We began with a 77-residue minibinder that lay with one strand paired against the edge of a strand in its target, an SH3 domain-containing protein from Pseudomonadota. The structures and binding changes described here were all predicted by computation, and none was observed in an experiment.

The target sequence, possibly just one domain of the protein: MRASPHLLMMLVCILGITAPADARSTGAMLDACARVGKSFFREGQARTEMKYNGQRVDGTHAINGDIFLETRKESFACSFDRGGGRMVEFFAEGRLQNAYLPGGGADASGGDMVRVPDVGAGDVLNVRSGPGTNYRILGALGNGDSVYRLRCKGQGRSRWCEIEMRSDMRERGWVNARYLREGAAVQQPSPPPAGQGGTSTERVRFKPGTSGAELSGSLMPGESRRYLLRASNGQDLRARLDAGGPDLYYQIFNPDGSFLLEQVGAAQAYRGQLWQSGDHVVEVINRGNRPRSYQIRLRVR

The starting binder: MNISISFGNYDIKEQLKEIQNSKDQVKLVFQAKDSDKEVIISFKKNAEKPQVKPFTIDGKKYRAKSEPSGRITITEL

The two are predicted to dock like this:
Amino acid sequence: MRASPHLLMMLVCILGITAPADARSTGAMLDACARVGKSFFREGQARTEMKYNGQRVDGTHAINGDIFLETRKESFACSFDRGGGRMVEFFAEGRLQNAYLPGGGADASGGDMVRVPDVGAGDVLNVRSGPGTNYRILGALGNGDSVYRLRCKGQGRSRWCEIEMRSDMRERGWVNARYLREGAAVQQPSPPPAGQGGTSTERVRFKPGTSGAELSGSLMPGESRRYLLRASNGQDLRARLDAGGPDLYYQIFNPDGSFLLEQVGAAQAYRGQLWQSGDHVVEVINRGNRPRSYQIRLRVR
Amino acid sequence: MNISISFGNYDIKEQLKEIQNSKDQVKLVFQAKDSDKEVIISFKKNAEKPQVKPFTIDGKKYRAKSEPSGRITITEL
Repeated sequence: MRASPHLLMMLVCILGITAPADARSTGAMLDACARVGKSFFREGQARTEMKYNGQRVDGTHAINGDIFLETRKESFACSFDRGGGRMVEFFAEGRLQNAYLPGGGADASGGDMVRVPDVGAGDVLNVRSGPGTNYRILGALGNGDSVYRLRCKGQGRSRWCEIEMRSDMRERGWVNARYLREGAAVQQPSPPPAGQGGTSTERVRFKPGTSGAELSGSLMPGESRRYLLRASNGQDLRARLDAGGPDLYYQIFNPDGSFLLEQVGAAQAYRGQLWQSGDHVVEVINRGNRPRSYQIRLRVR
Repeated sequence: MNISISFGNYDIKEQLKEIQNSKDQVKLVFQAKDSDKEVIISFKKNAEKPQVKPFTIDGKKYRAKSEPSGRITITEL
């Protein structure tokens, strides 16, 4: 018997505690599982067939689904907590896909959106290749950055979480969980969006008798700097970006505005032939949330 | 030709040191972590079908796949 019938009887809620809520939760679980399946397979209009398989001994609810794609059928499964209100497992493509659980980031990656709290001005939160300070640093996050939290390992001060960055590259890495804050999707003042920050343009002029230049710059978050390089079809372009941090990127455009090289990081030097005559554009972009300085070496021969 | 590169994990991203875009091919130059050894993966330009090339560096196996569009994906095997 449920507790305290006098509260439930007074509100006529005694009927709502046991049977009606459980019956509605079954249908809600089927619908939620179908939505996650459609999102995972990127087919929001696909037909699904869902089956409720009952409640396990541990109280969790088992749900299976099939999604019908243009030329194939794919299977998936969900588990919900005892009350049926929270999906606790999502299984697809032969493995657990808990990054796609709803409740904090399901709109893009299926993970919870969390933020990096105040790590101090000028300080960064290192993003590592694994769950520990003994793993390589892959990148960095600044104050107020939002990421998707995918999964966590360990406890206490040794708890680390795999996160997915909100950058176009959607890179993944590990951070110590002590630096993450939970909450509803927190709208914070964002750094300027990529491409909405100021863009400055500089024409590169080589000294007489030379074919290269080394240039310095500083970019606030979201800013970019365009370097115009006059060059002819058949010449060779070399570019090397030496960045003060991991969140600087560059790209190269042909004179007609088409890409020669889509955005890459500073670790990748570029060398290539040019196929158009005119002003080529090498654009350095700060996609991070911190000011960054850099040097760039450009050569046209 | 437009070149776009995607990585399946962060370790190999830092080992790609140079992208060479010549008339007939695109070369990717990977540097081993603890030696002067380089691994060079080359793709023909203007191919009609995807090109797939496995390689090994630092004892790890990878696959480089080049699509006709110029998109290249590096994944660990």

The binder's second strand, K17 to N21, made backbone hydrogen bonds with target A269, R271 and Q273. Along it, E18 rested against target A269, I19 against Q268 and Y270, Q20 against R271, and N21 against Y270 and W275. Just upstream, binder K13 and L16 formed backbone hydrogen bonds to target Q268.

Near the binder's N-terminus, I3 paired its backbone with target L260 and E262 and leaned on L261, while N2 and S4 hydrogen-bonded to E262. Binder D11 formed a salt bridge with target R136. Each new design was made from the best one so far, which I'll call the template, and compared with it.

After K17E, the binder was predicted to show a large loss in affinity relative to the template. K17, in the pairing strand, had bonded backbone to backbone with target A269. Glutamate could in principle do the same, so the charge reversal may have been responsible, but the mutant could not be placed reliably and its contacts offered no explanation. We kept the template.

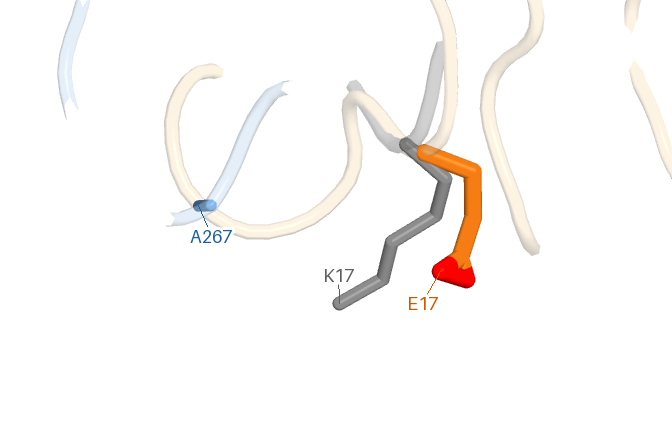
K17E overlaid on the earlier pose near target A267, with the old side chain in gray, the new one in orange and target residues in blue. Throughout, dashed lines are the polar contacts of just the one model drawn; a bond that most other predictions lack is treated as absent in the text.

When S4H was introduced, the modelled complex was about as tight as before. Serine, in the binder's first strand, had touched and hydrogen-bonded to target E262, and histidine did both too. Either side chain can donate a hydrogen bond to a carboxylate, which may be why the exchange mattered so little. S4 stayed.

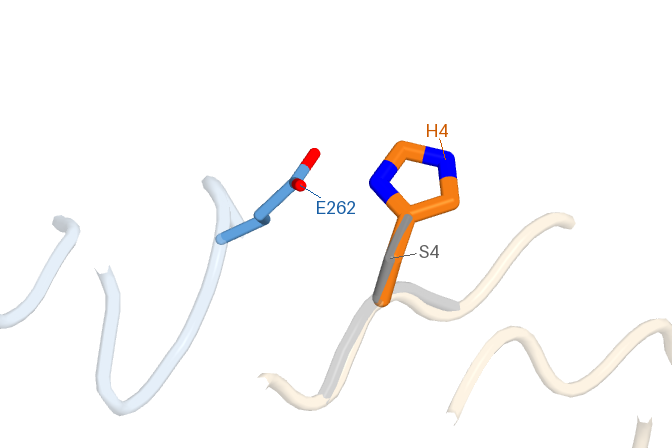
S4H beside target E262, with the old binder overlaid on the new pose.

The combination of M1K, Y10I and E14I was likely a setback. Binder M1 had grazed target L260 and W275, and in the first helix Y10 had brushed L138 and E14 had brushed A267. None of the replacements held a steady contact. The binder shifted, and target Q268 lost its hydrogen bonds with K13 and L16 and its contact with I19. Loosening that grip plausibly hurt, though no single mutation could be blamed. All three were dropped.

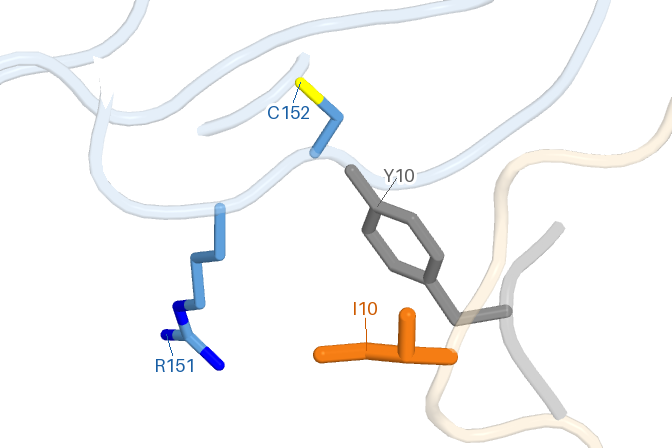
Y10I with target R151 and C152, the old binder overlaid on the new pose.

K45R, compared with the template, was predicted to enhance affinity. This binder loop residue had only skimmed target W275 as a lysine, but as an arginine it settled against the tryptophan, with some shift in the pose. A flat, positively charged guanidinium group is well suited to an aromatic ring, and that probably explains the gain. This design became the template.

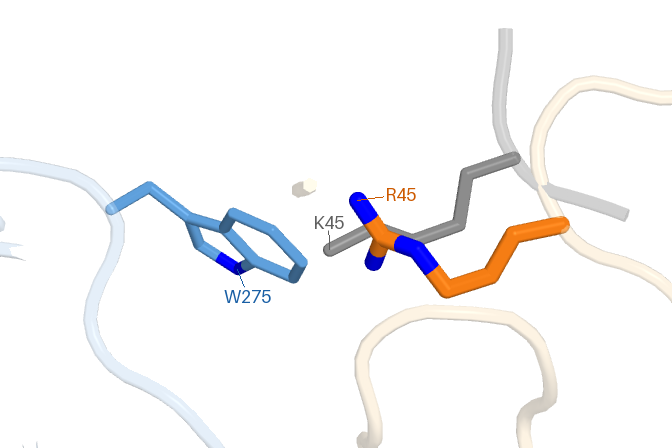
K45R beside target W275.

Carrying Y10F, K13D and L16F, the binder was greatly impaired in predicted binding. Position 10 had no lasting contact before or after. D13 retained the backbone bond to target Q268 and added another hydrogen bond to it, while F16 kept the interactions leucine had made there. The pose moved, and binder I19 traded target Q268 for L261. These contacts did not readily explain so large a loss, but they showed that an extra hydrogen bond need not mean a better design. The template stood.

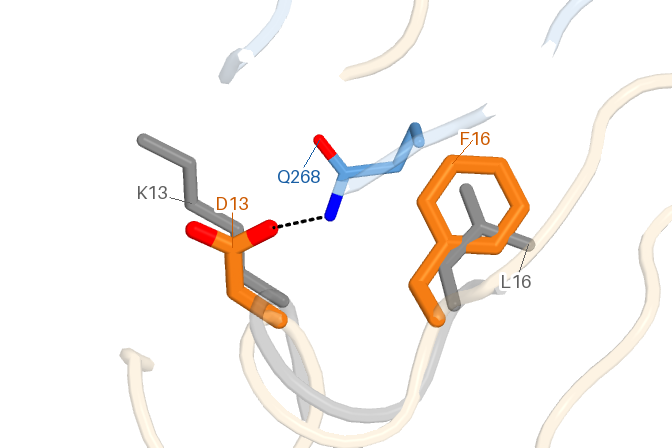
L16F and K13D around target Q268, with the old binder overlaid on the new pose.

After S4Y, Y10H and L16F, the binder showed a steep loss in computed affinity. S4 had engaged target E262, L16 had lain against Q268, and Y10 had had no steady partner. The mutant found no trustworthy pose. Larger rings at 4 or 16 may have crowded the interface, although histidine had fitted at 4. L16F had now appeared in two poor designs, but never alone, and we kept none of these mutations.

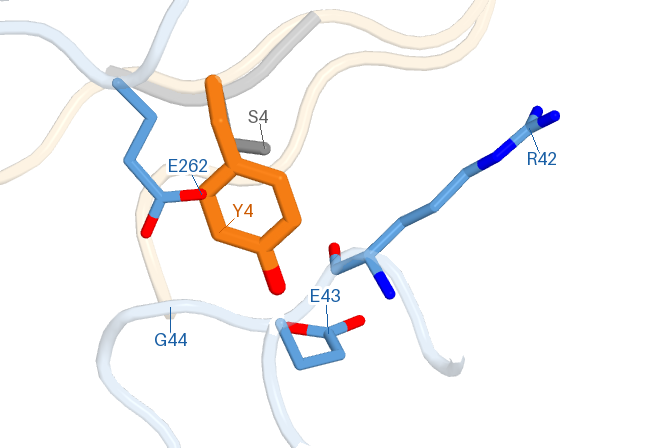
S4Y overlaid on the earlier pose, with target R42, E43, G44 and E262.

When Y10E was introduced alone, the predicted complex was weaker. Neither side chain made a steady contact with the target, yet the pose shifted. A negative charge here may have disturbed the binder's helix or its placement, though the contacts could not tell us. Y10 remained.

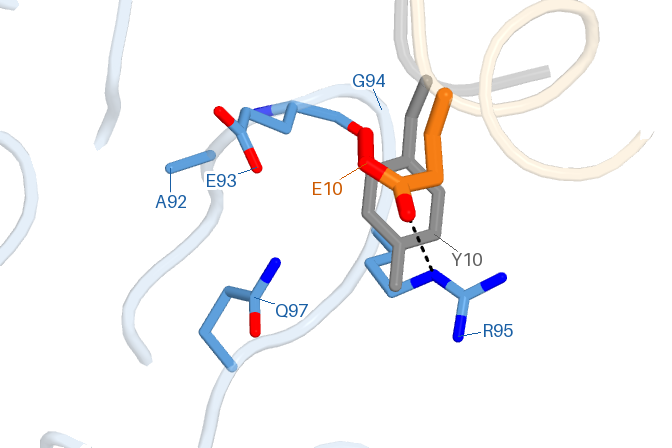
Y10E with target A92, E93, G94, R95 and Q97, the old binder overlaid on the new pose.

Q20D with K60E and R71K was likely a major setback. Binder Q20 had lain along target R271 and hydrogen-bonded to it. Aspartate might seem a natural partner for arginine, but the shorter side chain hardly reached it, and the binder adopted a different pose. Positions 60 and 71, in later strands, had no stable target contact either way. Q20D was thus the most direct suspect, though the added negative charge at 60 could also have mattered. The template was unchanged.

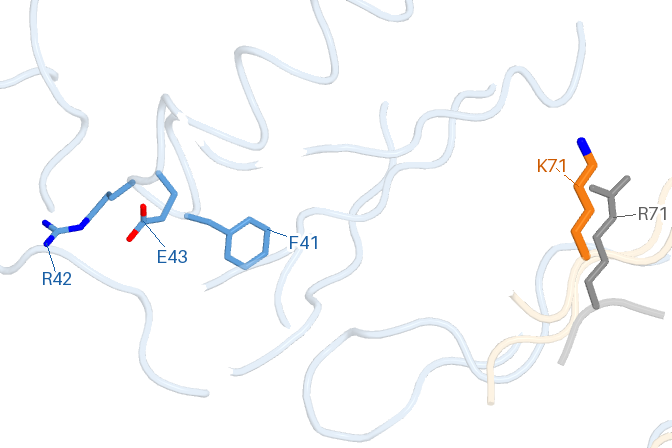
R71K with target F41, R42 and E43.

K13T, compared with the template, was predicted to preserve affinity. The pose shifted, but this helix residue kept its hydrogen bond to target Q268. That bond used the backbone, which presumably let threonine stand in for lysine. With nothing gained, we stayed with K13.

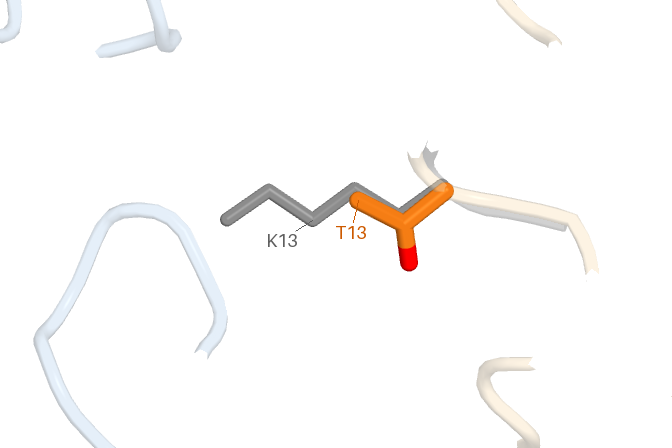
K13T, with the old binder overlaid on the new pose and no target residue near enough to be drawn.

Carrying L16Y, S22N and K23R, the binder was severely impaired in modelled binding. These mutations lay in the loops flanking the pairing strand, where L16 had held target Q268, S22 had grazed W275 and K23 had rested on it. No dependable pose emerged. Position 16 had again received an aromatic ring, and although arginine had suited W275 from position 45, this design gave no support for it at 23. All three were set aside.

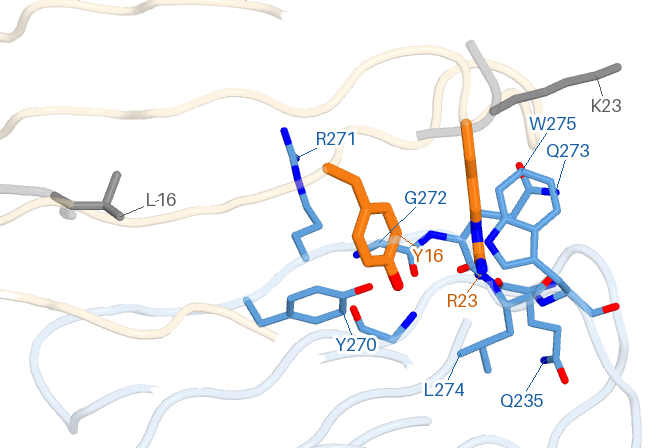
K23R and L16Y overlaid on the earlier pose, with target Q235, L237 and Y270 through W275.

After N2S, Y10I and N21V, the binder showed a predicted gain in affinity over the template. S2 kept asparagine's contact with target F259 and its hydrogen bond to E262, though it no longer nestled against E262. I10 had no steady partner. V21 gave up a hydrogen bond to target Y270 but still pressed against it, and kept the backbone bonds to R271 and Q273 as the pose adjusted. Valine favors strands and offers a nonpolar surface to a tyrosine ring, so it was a plausible contributor, although it was never tested alone. All three were carried forward, including Y10I, which had earlier been part of a losing design.

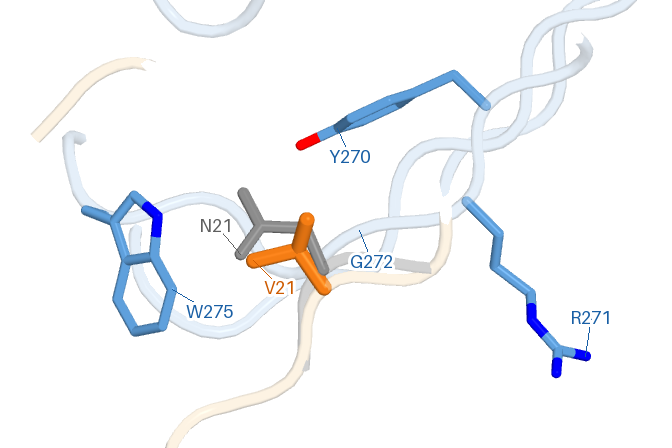
N21V with target Y270, R271, G272 and W275, the old binder overlaid on the new pose.

When E14Y, R63Q and S66M were introduced, the computed complex was tighter. In the binder's helix, glutamate had scarcely reached target A267, whereas tyrosine lay against it, a broad ring covering a small nonpolar side chain. Positions 63 and 66, in the sixth strand, made no steady contact before or after. The pose shifted, and binder K23 gained a backbone hydrogen bond to target Q273. Y14 was the most visible explanation, but the credit belonged to the set, which became the new template.

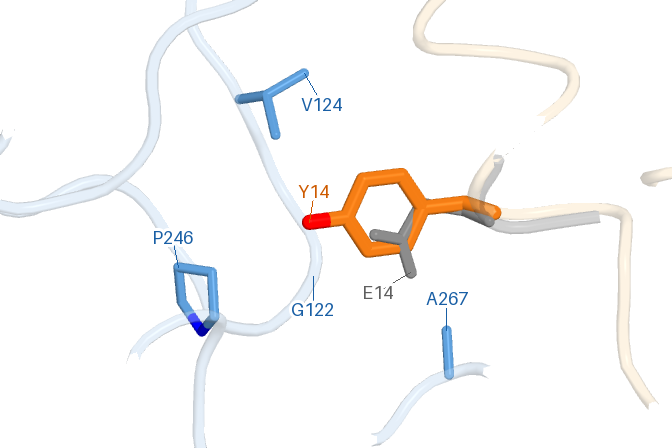
E14Y with target G122, V124, P246 and A267, the old binder overlaid on the new pose.

I3Y was likely a serious setback. Tyrosine kept the backbone bonds to target L260 and E262 but lost isoleucine's nonpolar contact with L261. As the binder shifted, K13 and L16 lost their bonds to target Q268, and Y14 came away from A267. A poor fit at this one position apparently unseated a neighboring part of the interface. I3 was retained.

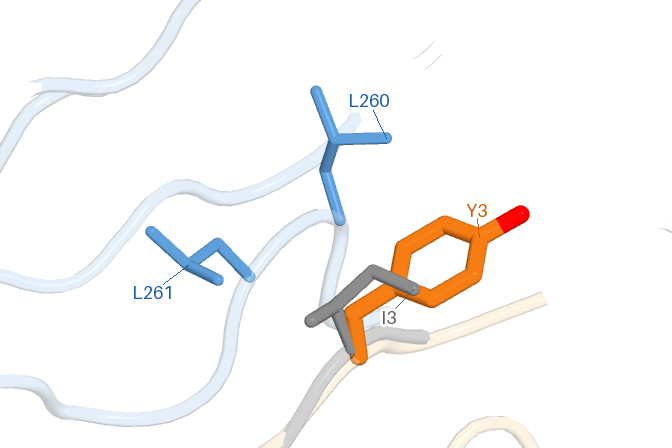
I3Y beside target L260 and L261, with the old binder overlaid on the new pose.

I3A with E18L and Q20M, compared with the template, was predicted to reduce affinity sharply. Binder I3 had rested on target L261 and E18 on A269, while Q20 by now only brushed R271. The mutant could not be positioned with any certainty. Alanine may have been too small to cover L261, but the two strand mutations could also have contributed. We kept the template.

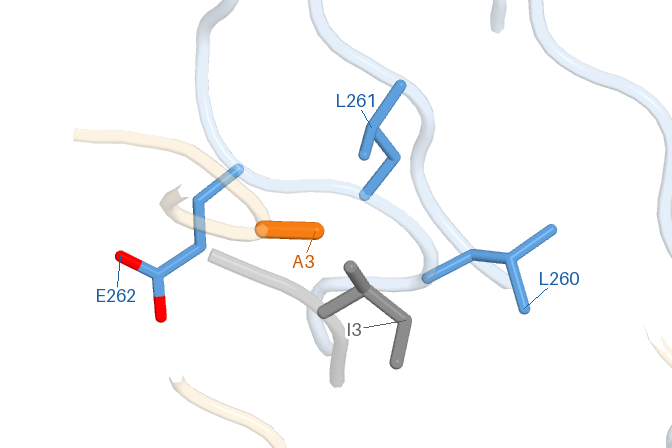
I3A overlaid on the earlier pose, with target L260, L261 and E262.

The best design overall therefore carried N2S, Y10I, E14Y, N21V, K45R, R63Q and S66M. It was predicted to bind far better than the starting design, and its interface was modelled with confidence.

Its sequence: MSISISFGNIDIKYQLKEIQVSKDQVKLVFQAKDSDKEVIISFKRNAEKPQVKPFTIDGKKYQAKMEPSGRITITEL

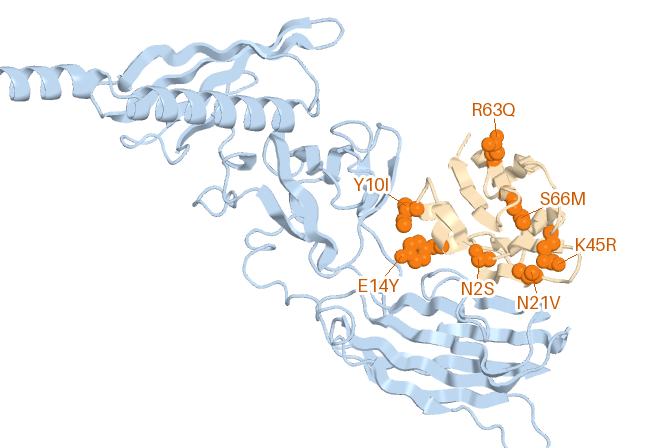
The whole final complex, with the target in pale blue, the binder in pale orange and the side chains that differ from the start as orange spheres.

So what does this target want from a binder? The predictions favor a strand at binder positions 17 to 21 that pairs with target A269, R271 and Q273, presenting nonpolar side chains such as I19 and V21 to Y270. They also favor backbone bonds from positions 13 and 16 to target Q268, and an N-terminal anchor that pairs with L260 and E262 and sets a branched aliphatic residue, I3, against L261. Arginine at 45, against target W275, was the one gain traced to a single mutation, while tyrosine at 14, against A267, came as part of a favorable set. Position 4 accepted serine or histidine beside target E262, and position 13 accepted lysine or threonine.

The predictions argue against glutamate at 17 or 10, and against tyrosine at 3. Less directly, since these mutations came only in combinations, they discourage alanine at 3, aromatic rings at 16 and aspartate at 13 or 20. Overall, they favor preserving the backbone pairing and fitting side chains snugly to the nonpolar and aromatic surfaces around it.